# Fitting a nanobody to a strand and helix on an integrase domain

This site posed a mixed chemical problem. A binder had to satisfy the backbone of a β-strand and cover hydrophobic side chains on that strand and a neighbouring helix, while accommodating the lysines and other polar residues among them. The target was an AP2-like integrase N-terminal domain-containing protein from Candidatus Saccharibacteria, possibly just one domain of it. Nothing was measured in a lab: the structures and the effects on binding were all computed.

Target sequence: MAYIRKFKTGSDATGVQVCYKERGKVVRTVHVGSAKTEKGITKLLKKAQAIIDEEKTPMFNLDKFNG

Starting nanobody: EVQLVESGGGLVQPGGSLRLSCTTSTSISNIALTGWYRQAPGKQRELVASITSSGGTDYADSMKGRFTISRDNARNTVFLEMNNLTTEDTAVYYCNALVYETEYIIPSYWGQGTQVTVSS

The predicted pose of the binder on its target:
Amino acid sequence: MAYIRKFKTGSDATGVQVCYKERGKVVRTVHVGSAKTEKGITKLLKKAQAIIDEEKTPMFNLDKFNG
Amino acid sequence: EVQLVESGGGLVQPGGSLRLSCTTSTSISNIALTGWYRQAPGKQRELVASITSSGGTDYADSMKGRFTISRDNARNTVFLEMNNLTTEDTAVYYCNALVYETEYIIPSYWGQGTQVTVSS
């Protein structure tokens, strides 16, 4: 299960990451970026959703034997 | 848990129009971002349009004024108005919502999709 997490950085910026949860634990996080404006944060949210969507057709499955 | 239900898809001739609806089980004010996506057979799913809780809209460049996203807060519904449709617009259209569970935790929800087929 994947979800998007926001967090505050030390400089008034908002960070965005994707979290993957299995059996009640966060097992993987992917940093998306940080922004100080609402428009910037919206761009990061779109990017976060795109990252989640790529997981459904991961490049790894296409390159499984390249390993 | 948030539920999204799409409607309004169907068969339309080239040059025609359709309006898609996405009704959410939560207030639009709890949604950080609503997006319409589409996936044509054999292609990757792509973002078509998005609208923020403050009403800011954004569109993929390929839609170039043919599509309009809007919302009706009273009905918890987001619309995608599609005009001048071509066969290249044939796809399953999905509604996505990024919903605040807390101010920091934003799960993503998808509808089941609605088929749009543009054919003569």
């Amino acid at each position: 299960m994947a979800y998007i997490r926001k967090f505050k950085t030390g400089s008034d910026a908002t960070g965005v990451q994707v979290c993957y949860k299995e059996r009640g634990k966060v097992v993987r996080t992917v940093h998306v970026g940080s922004a100080k404006t609402e428009k910037g944060i919206t761009k990061l949210l779109k990017k976060a959703q795109a990252i989640i969507d790529e997981e459904k057709t991961p490049m790894f499955n296409l390159d499984k034997f390249n390993g | 848990e948030v539920q999204l239900v799409e409607s309004g898809g169907g068969l339309v001739q080239p040059g025609g129009s359709l309006r898609l609806s996405c009704t959410t089980s939560t207030s639009i004010s709890n949604i950080a971002l609503t997006g319409w996506y589409r996936q044509a057979p054999g292609k990757q799913r792509e973002l078509v349009a998005s609208i923020t809780s403050s009403g800011g809209t954004d569109y993929a460049d390929s839609m170039k004024g043919r599509f309009t996203i809007s919302r009706d807060n009273a009905r918890n519904t987001v619309f995608l108005e599609m005009n001048n449709l071509t066969t290249e617009d044939t796809a399953v259209y999905y509604c996505n919502a990024l919903v605040y569970e807390t101010e920091y935790i934003i799960p993503s929800y998808w509808g089941q999709g609605t088929q749009v087929t543009v054919s003569s």

Numbering runs sequentially along each chain, not by an antibody scheme. In the starting model, the binder's CDR3 paired with the target's strand at I4 and K6, while CDR1, CDR2 and several framework residues met the helix carrying T42, L45, K46 and Q49. Each candidate was made by mutating the baseline, meaning the best nanobody so far, and was compared with it.

## Candidate 1: N96R/L98A

In CDR3, N96 rested against the target's Q49, and L98 against its I4 and L45. As a result of N96R/L98A, predicted affinity fell sharply. The complex could not be modelled confidently. Alanine was probably too short to bridge strand and helix as leucine had, and arginine may have crowded the helix, but the two effects could not be separated.

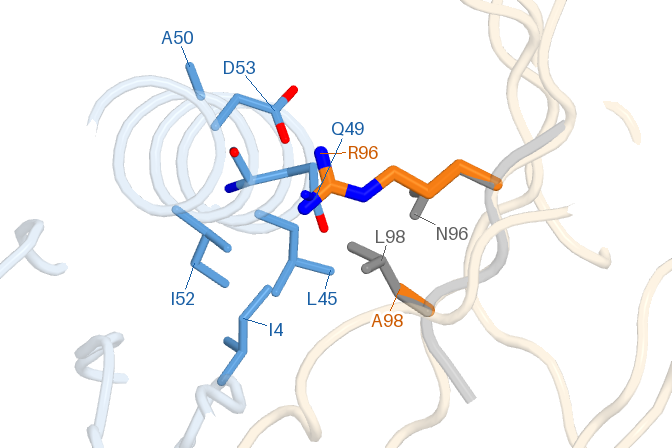
N96R/L98A overlaid on the earlier pose near the target's I4, L45 and Q49, with old side chains gray, new ones orange and target residues blue. These views use one predicted model apiece and draw its polar contacts as dashes; a bond that most other predictions lack is treated as absent in the text.

## Candidate 2: T34V/Y104F

T34 in CDR1 had no stable target contact, while Y104 in CDR3 made a backbone-to-backbone hydrogen bond with the target's K6. T34V/Y104F left the nanobody a stronger predicted binder and became the baseline. F104 kept that bond and also packed against K6, whose hydrocarbon stem can suit a nonpolar ring. V34 made no stable contact either, but it might have helped within the fold, so neither mutation could take sole credit.

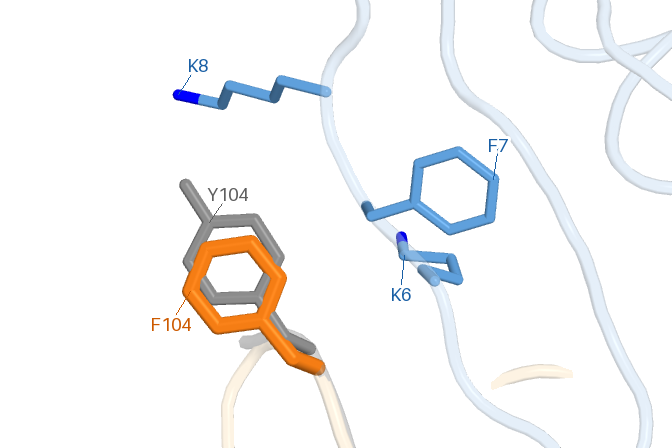
Y104F beside the target's K6, F7 and K8.

## Candidate 3: L98Y/F104L

L98 lay against the target's I4 and L45, and F104 both packed on and backbone-bonded to its K6. The L98Y/F104L substitutions greatly reduced predicted affinity, and no reliable pose emerged. Since both alanine and tyrosine at 98 had now accompanied large losses, that space plausibly called for a leucine-sized group, although neither was tested alone.

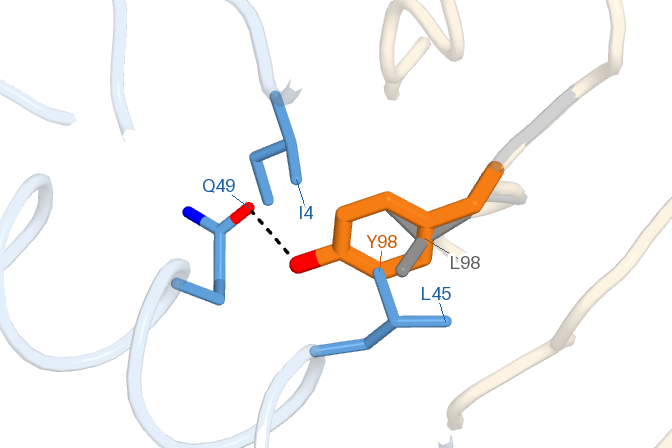
L98Y with the target's I4, L45 and Q49.

## Candidate 4: G56S/Y100D

G56 in CDR2 had no lasting target contact, and Y100 in CDR3 hydrogen-bonded to the target's K6. Predicted binding of the G56S/Y100D variant was far weaker than the baseline's. D100 did form a salt bridge with K6, and the binder's I106 reached the target's L45, but N96 lost the target's Q49. An exposed charge pair competes with water and may have been a poor replacement for tyrosine. S56, still without a steady contact, could also have strained its loop.

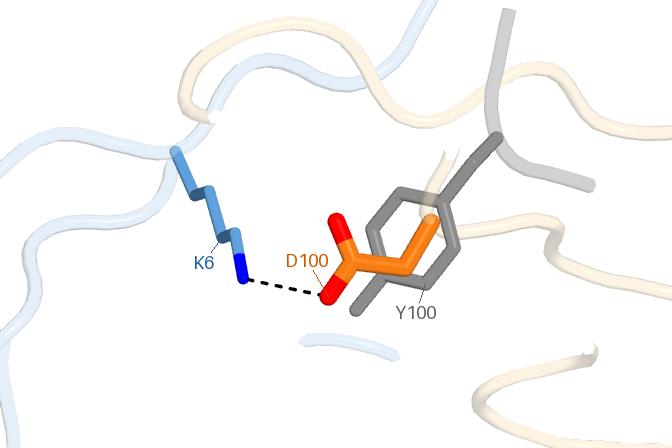
Y100D next to the target's K6.

## Candidate 5: L33A/Y100F

L33 in CDR1 packed against the target's T42 and K46, while Y100 supplied its hydrogen bond to K6 on the strand. With L33A/Y100F, expected affinity dropped steeply, and the model found no dependable binding mode. Trimming the leucine and removing the tyrosine hydroxyl probably loosened the hold on helix and strand together.

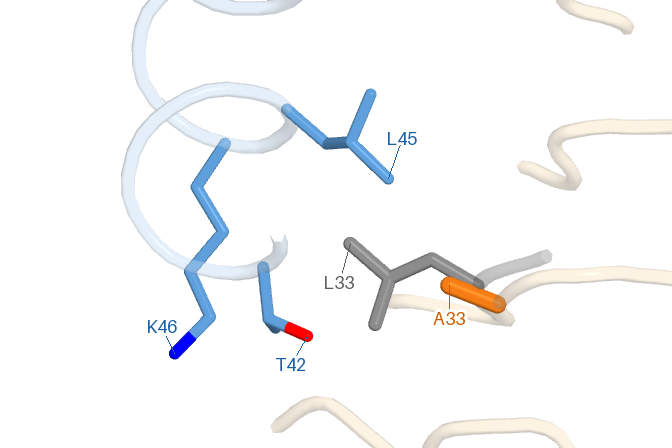
L33A laid onto the earlier pose, with the target's T42, L45 and K46.

## Candidate 6: S50Q/T52K

In CDR2, S50 hydrogen-bonded to the target's K46 and T52 touched its T42. S50Q/T52K made the nanobody a much weaker binder in the prediction, with no trustworthy pose. Both replacements were longer and may not have fitted so close to the helix. The new lysine also brought positive charge toward a surface already bearing lysines.

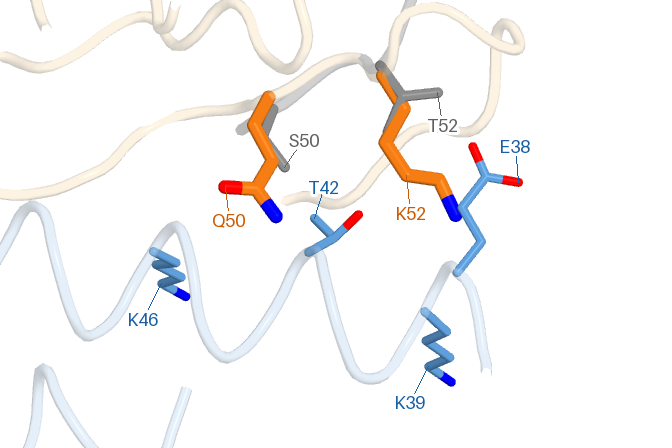
S50Q/T52K near the target's E38, K39, T42 and K46.

## Candidate 7: T52Y/I106N

T52 sat against the target's T42. I106 in CDR3 shared a backbone hydrogen bond with the target's I4 and packed on I4 and K6. The T52Y/I106N pair cut computed affinity severely, leaving the placement uncertain. Asparagine could in principle make the same backbone bond, but would cover I4 poorly. Tyrosine, like lysine before it, may have been too large for position 52.

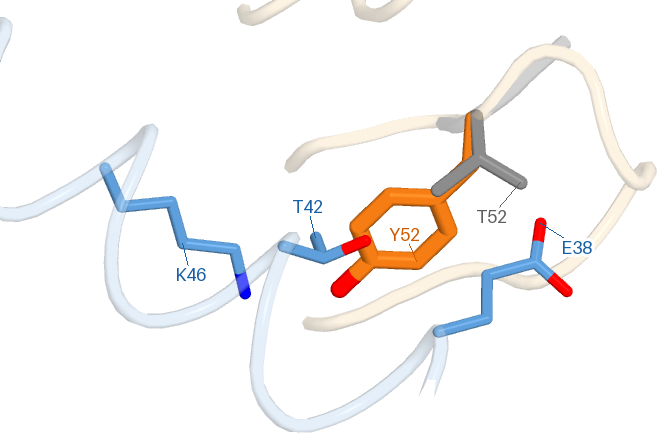
T52Y superimposed on the earlier pose, with the target's E38, T42 and K46.

## Candidate 8: Y100F/F104L

Both original residues engaged the target's K6, Y100 by a hydrogen bond and F104 by backbone pairing and packing. The Y100F/F104L variant was modelled as binding far more weakly than the baseline. L104 preserved both kinds of contact, whereas F100 only grazed K6, and the framework's W110 lost the target's Q49. That made the missing hydroxyl the leading suspect, without clearing the leucine.

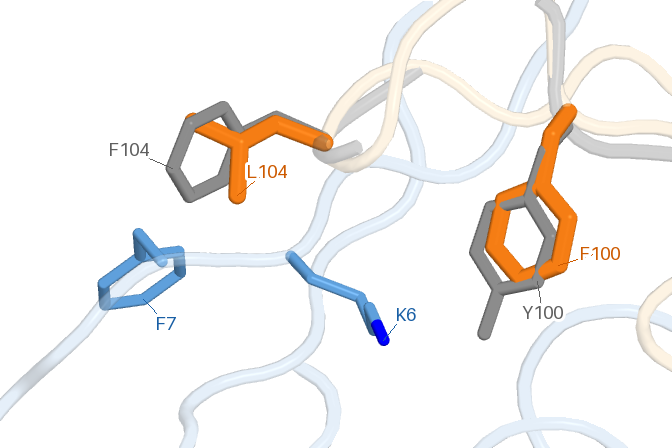
Y100F/F104L beside the target's K6 and F7.

## Candidate 9: L33V/D58S

L33 covered the target's T42 and K46, and D58 in CDR2 formed a salt bridge with that same lysine. Following L33V/D58S, predicted affinity declined heavily, and the nanobody could not be placed with confidence. Valine has less reach and serine has no charge, so K46 likely lost both hydrophobic cover and its counterion.

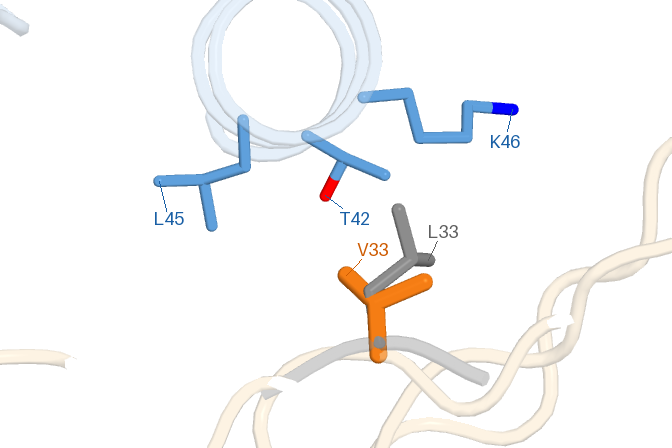
L33V with the target's T42, L45 and K46.

## Candidate 10: D58N/Y100R

D58 paired with the target's K46, and Y100 hydrogen-bonded to its K6. D58N/Y100R left a much poorer predicted binder with no convincing pose. Asparagine kept aspartate's shape but not its charge, while arginine put a cation near K6. Both changes probably worked against this lysine-rich face.

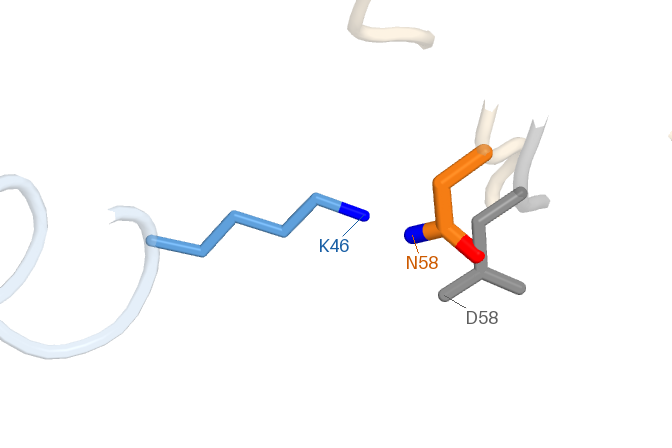
D58N next to the target's K46.

## Candidate 11: I28L/P107K

I28 in CDR1 made no consistent target contact, and P107 in CDR3 only brushed the target's Y3. The I28L/P107K substitutions enhanced predicted affinity and were carried forward into the new baseline. K107 packed against the target's M1, while L28 still lacked a steady contact. Lysine's reach, or the backbone freedom gained by removing proline, may have helped, though an indirect effect of L28 remained possible.

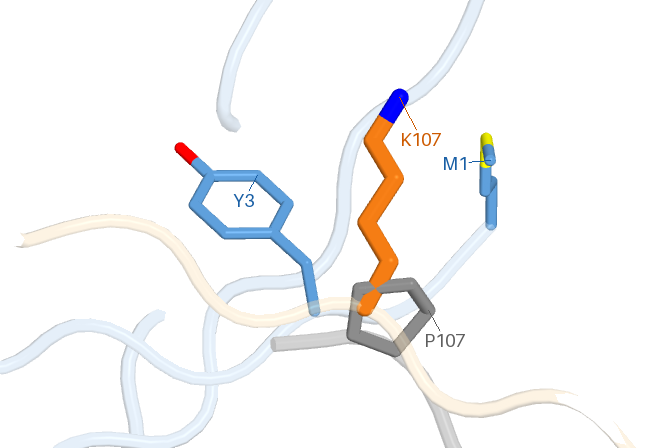
P107K with the target's M1 and Y3.

## Candidate 12: A32F/F104D

A32 in CDR1 scarcely reached the target's L45, and F104 in this baseline retained its backbone bond to the target's K6. Computed binding of A32F/F104D fell far short of the baseline's. D104 kept the bond, F32 packed on the target's T42 and L45, and L98 and W110 gained contacts with its Q49 and D53, respectively. However, the binder's T52, L98 and Y100 lost their respective holds on T42, I4 and K6. The new ring may have shifted the nanobody, gaining helix contacts at the strand's expense.

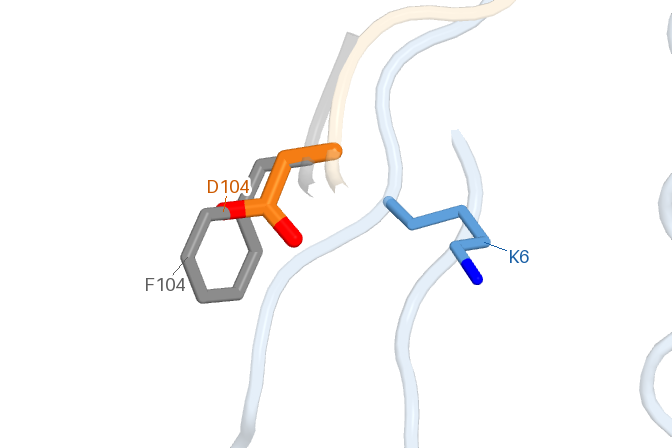
F104D beside the target's K6.

## Candidate 13: L33F/I106F

L33 packed on the target's T42 and K46, and I106 on its I4 and K6, with a backbone bond to I4. As a result of L33F/I106F, modelled affinity decreased greatly. F33 traded T42 for the target's L45, F106 added L45 to its existing contacts, and F104 packed on K6 again. Yet Y100 lost its hydrogen bond to K6, suggesting that the extra bulk disturbed a more valuable interaction.

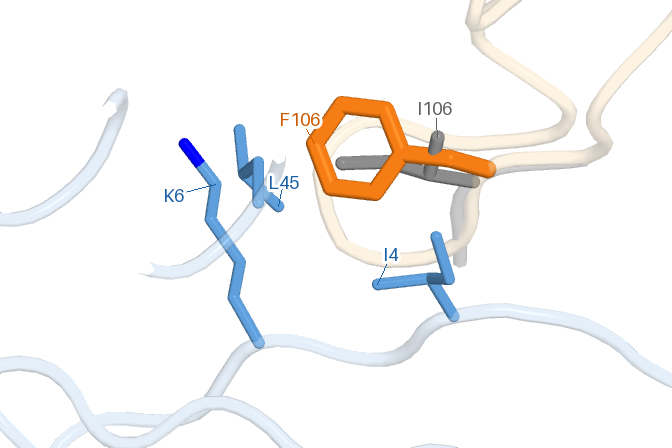
L33F/I106F's position 106 phenylalanine among the target's I4, K6 and L45.

## Candidate 14: F104Y/K107F

F104 backbone-bonded to the target's K6, and K107 touched its M1. F104Y/K107F left the nanobody about an equally good binder by prediction, so the baseline stayed. Y104 kept the bond, and F107 packed on the target's M1 and Y3. Either both positions tolerated these changes, or a gain at one offset a loss at the other.

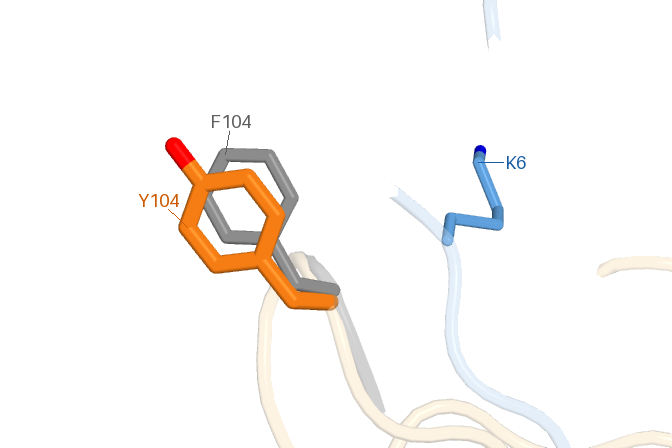
F104Y next to the target's K6.

## Candidate 15: S50W/F104Y

S50 hydrogen-bonded to the target's K46, and F104 paired with the backbone of its K6. The S50W/F104Y substitutions reduced predicted affinity. Y104 again kept its bond. W50 packed on K46 instead of hydrogen-bonding, D58 lost its salt bridge to that lysine, and W110 lost the target's Q49. Tryptophan was the likelier cause, apparently displacing the lysine's polar partners.

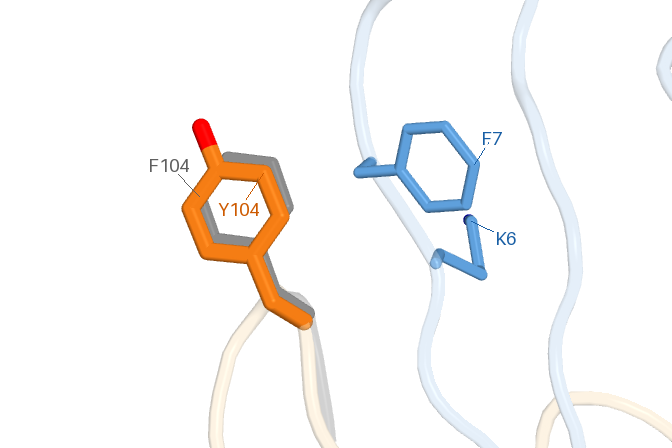
F104Y with the target's K6 and F7.

## Candidate 16: I106W/K107W

I106 held the target's I4 and K6, and K107 lay against its M1. The I106W/K107W variant was predicted to bind far more weakly than the baseline, and its pose was unresolved. Adjacent tryptophans may have obstructed strand pairing. Position 107 had accommodated phenylalanine, whereas every replacement of I106 accompanied a large loss, which pointed tentatively to 106.

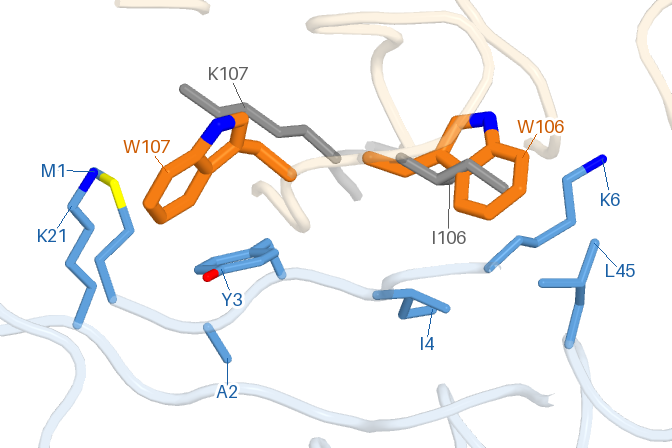
I106W/K107W near the target's M1, Y3, I4, K6 and L45.

## What the predictions favored

The best design was candidate 11, carrying I28L/T34V/Y104F/P107K. It had a confidently modelled interface and was predicted to bind far better than the starting nanobody.

Final nanobody: EVQLVESGGGLVQPGGSLRLSCTTSTSLSNIALVGWYRQAPGKQRELVASITSSGGTDYADSMKGRFTISRDNARNTVFLEMNNLTTEDTAVYYCNALVYETEFIIKSYWGQGTQVTVSS

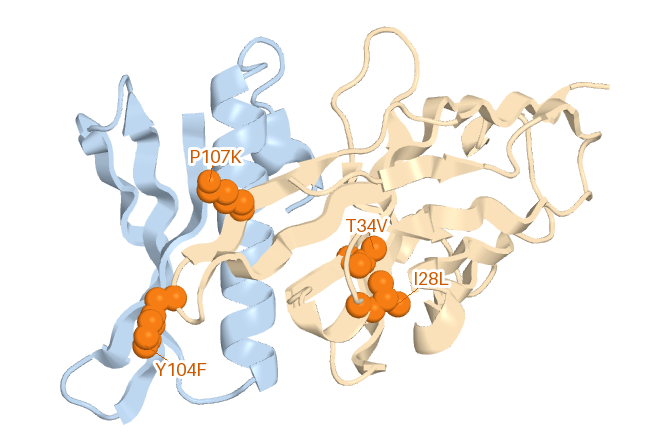
The final complex, with the target pale blue, the binder pale orange and side chains that differ from the start as orange spheres.

Because mutations came in pairs, preferences at single positions remained inferences. Along the strand, the predictions favored backbone pairing from binder positions 104 and 106 to the target's K6 and I4. They also favored medium-sized aliphatic side chains at L98 and I106, and a tyrosine at 100 to hydrogen-bond with K6. An aromatic residue suited 104, and either lysine or phenylalanine at 107 could reach the target's M1.

Along the helix, they favored the binder's L33 over the target's T42 and K46, a small threonine at 52, and S50 and the acidic D58 as partners for K46. The binder's N96, S108 and W110 met the target's Q49.

The changes to avoid were shrinking or enlarging the aliphatic residues at 33, 98 and 106, crowding 50 and 52, neutralizing D58 and replacing Y100. Extra packing did not rescue predicted binding when the target's K6 or K46 lost its polar partners.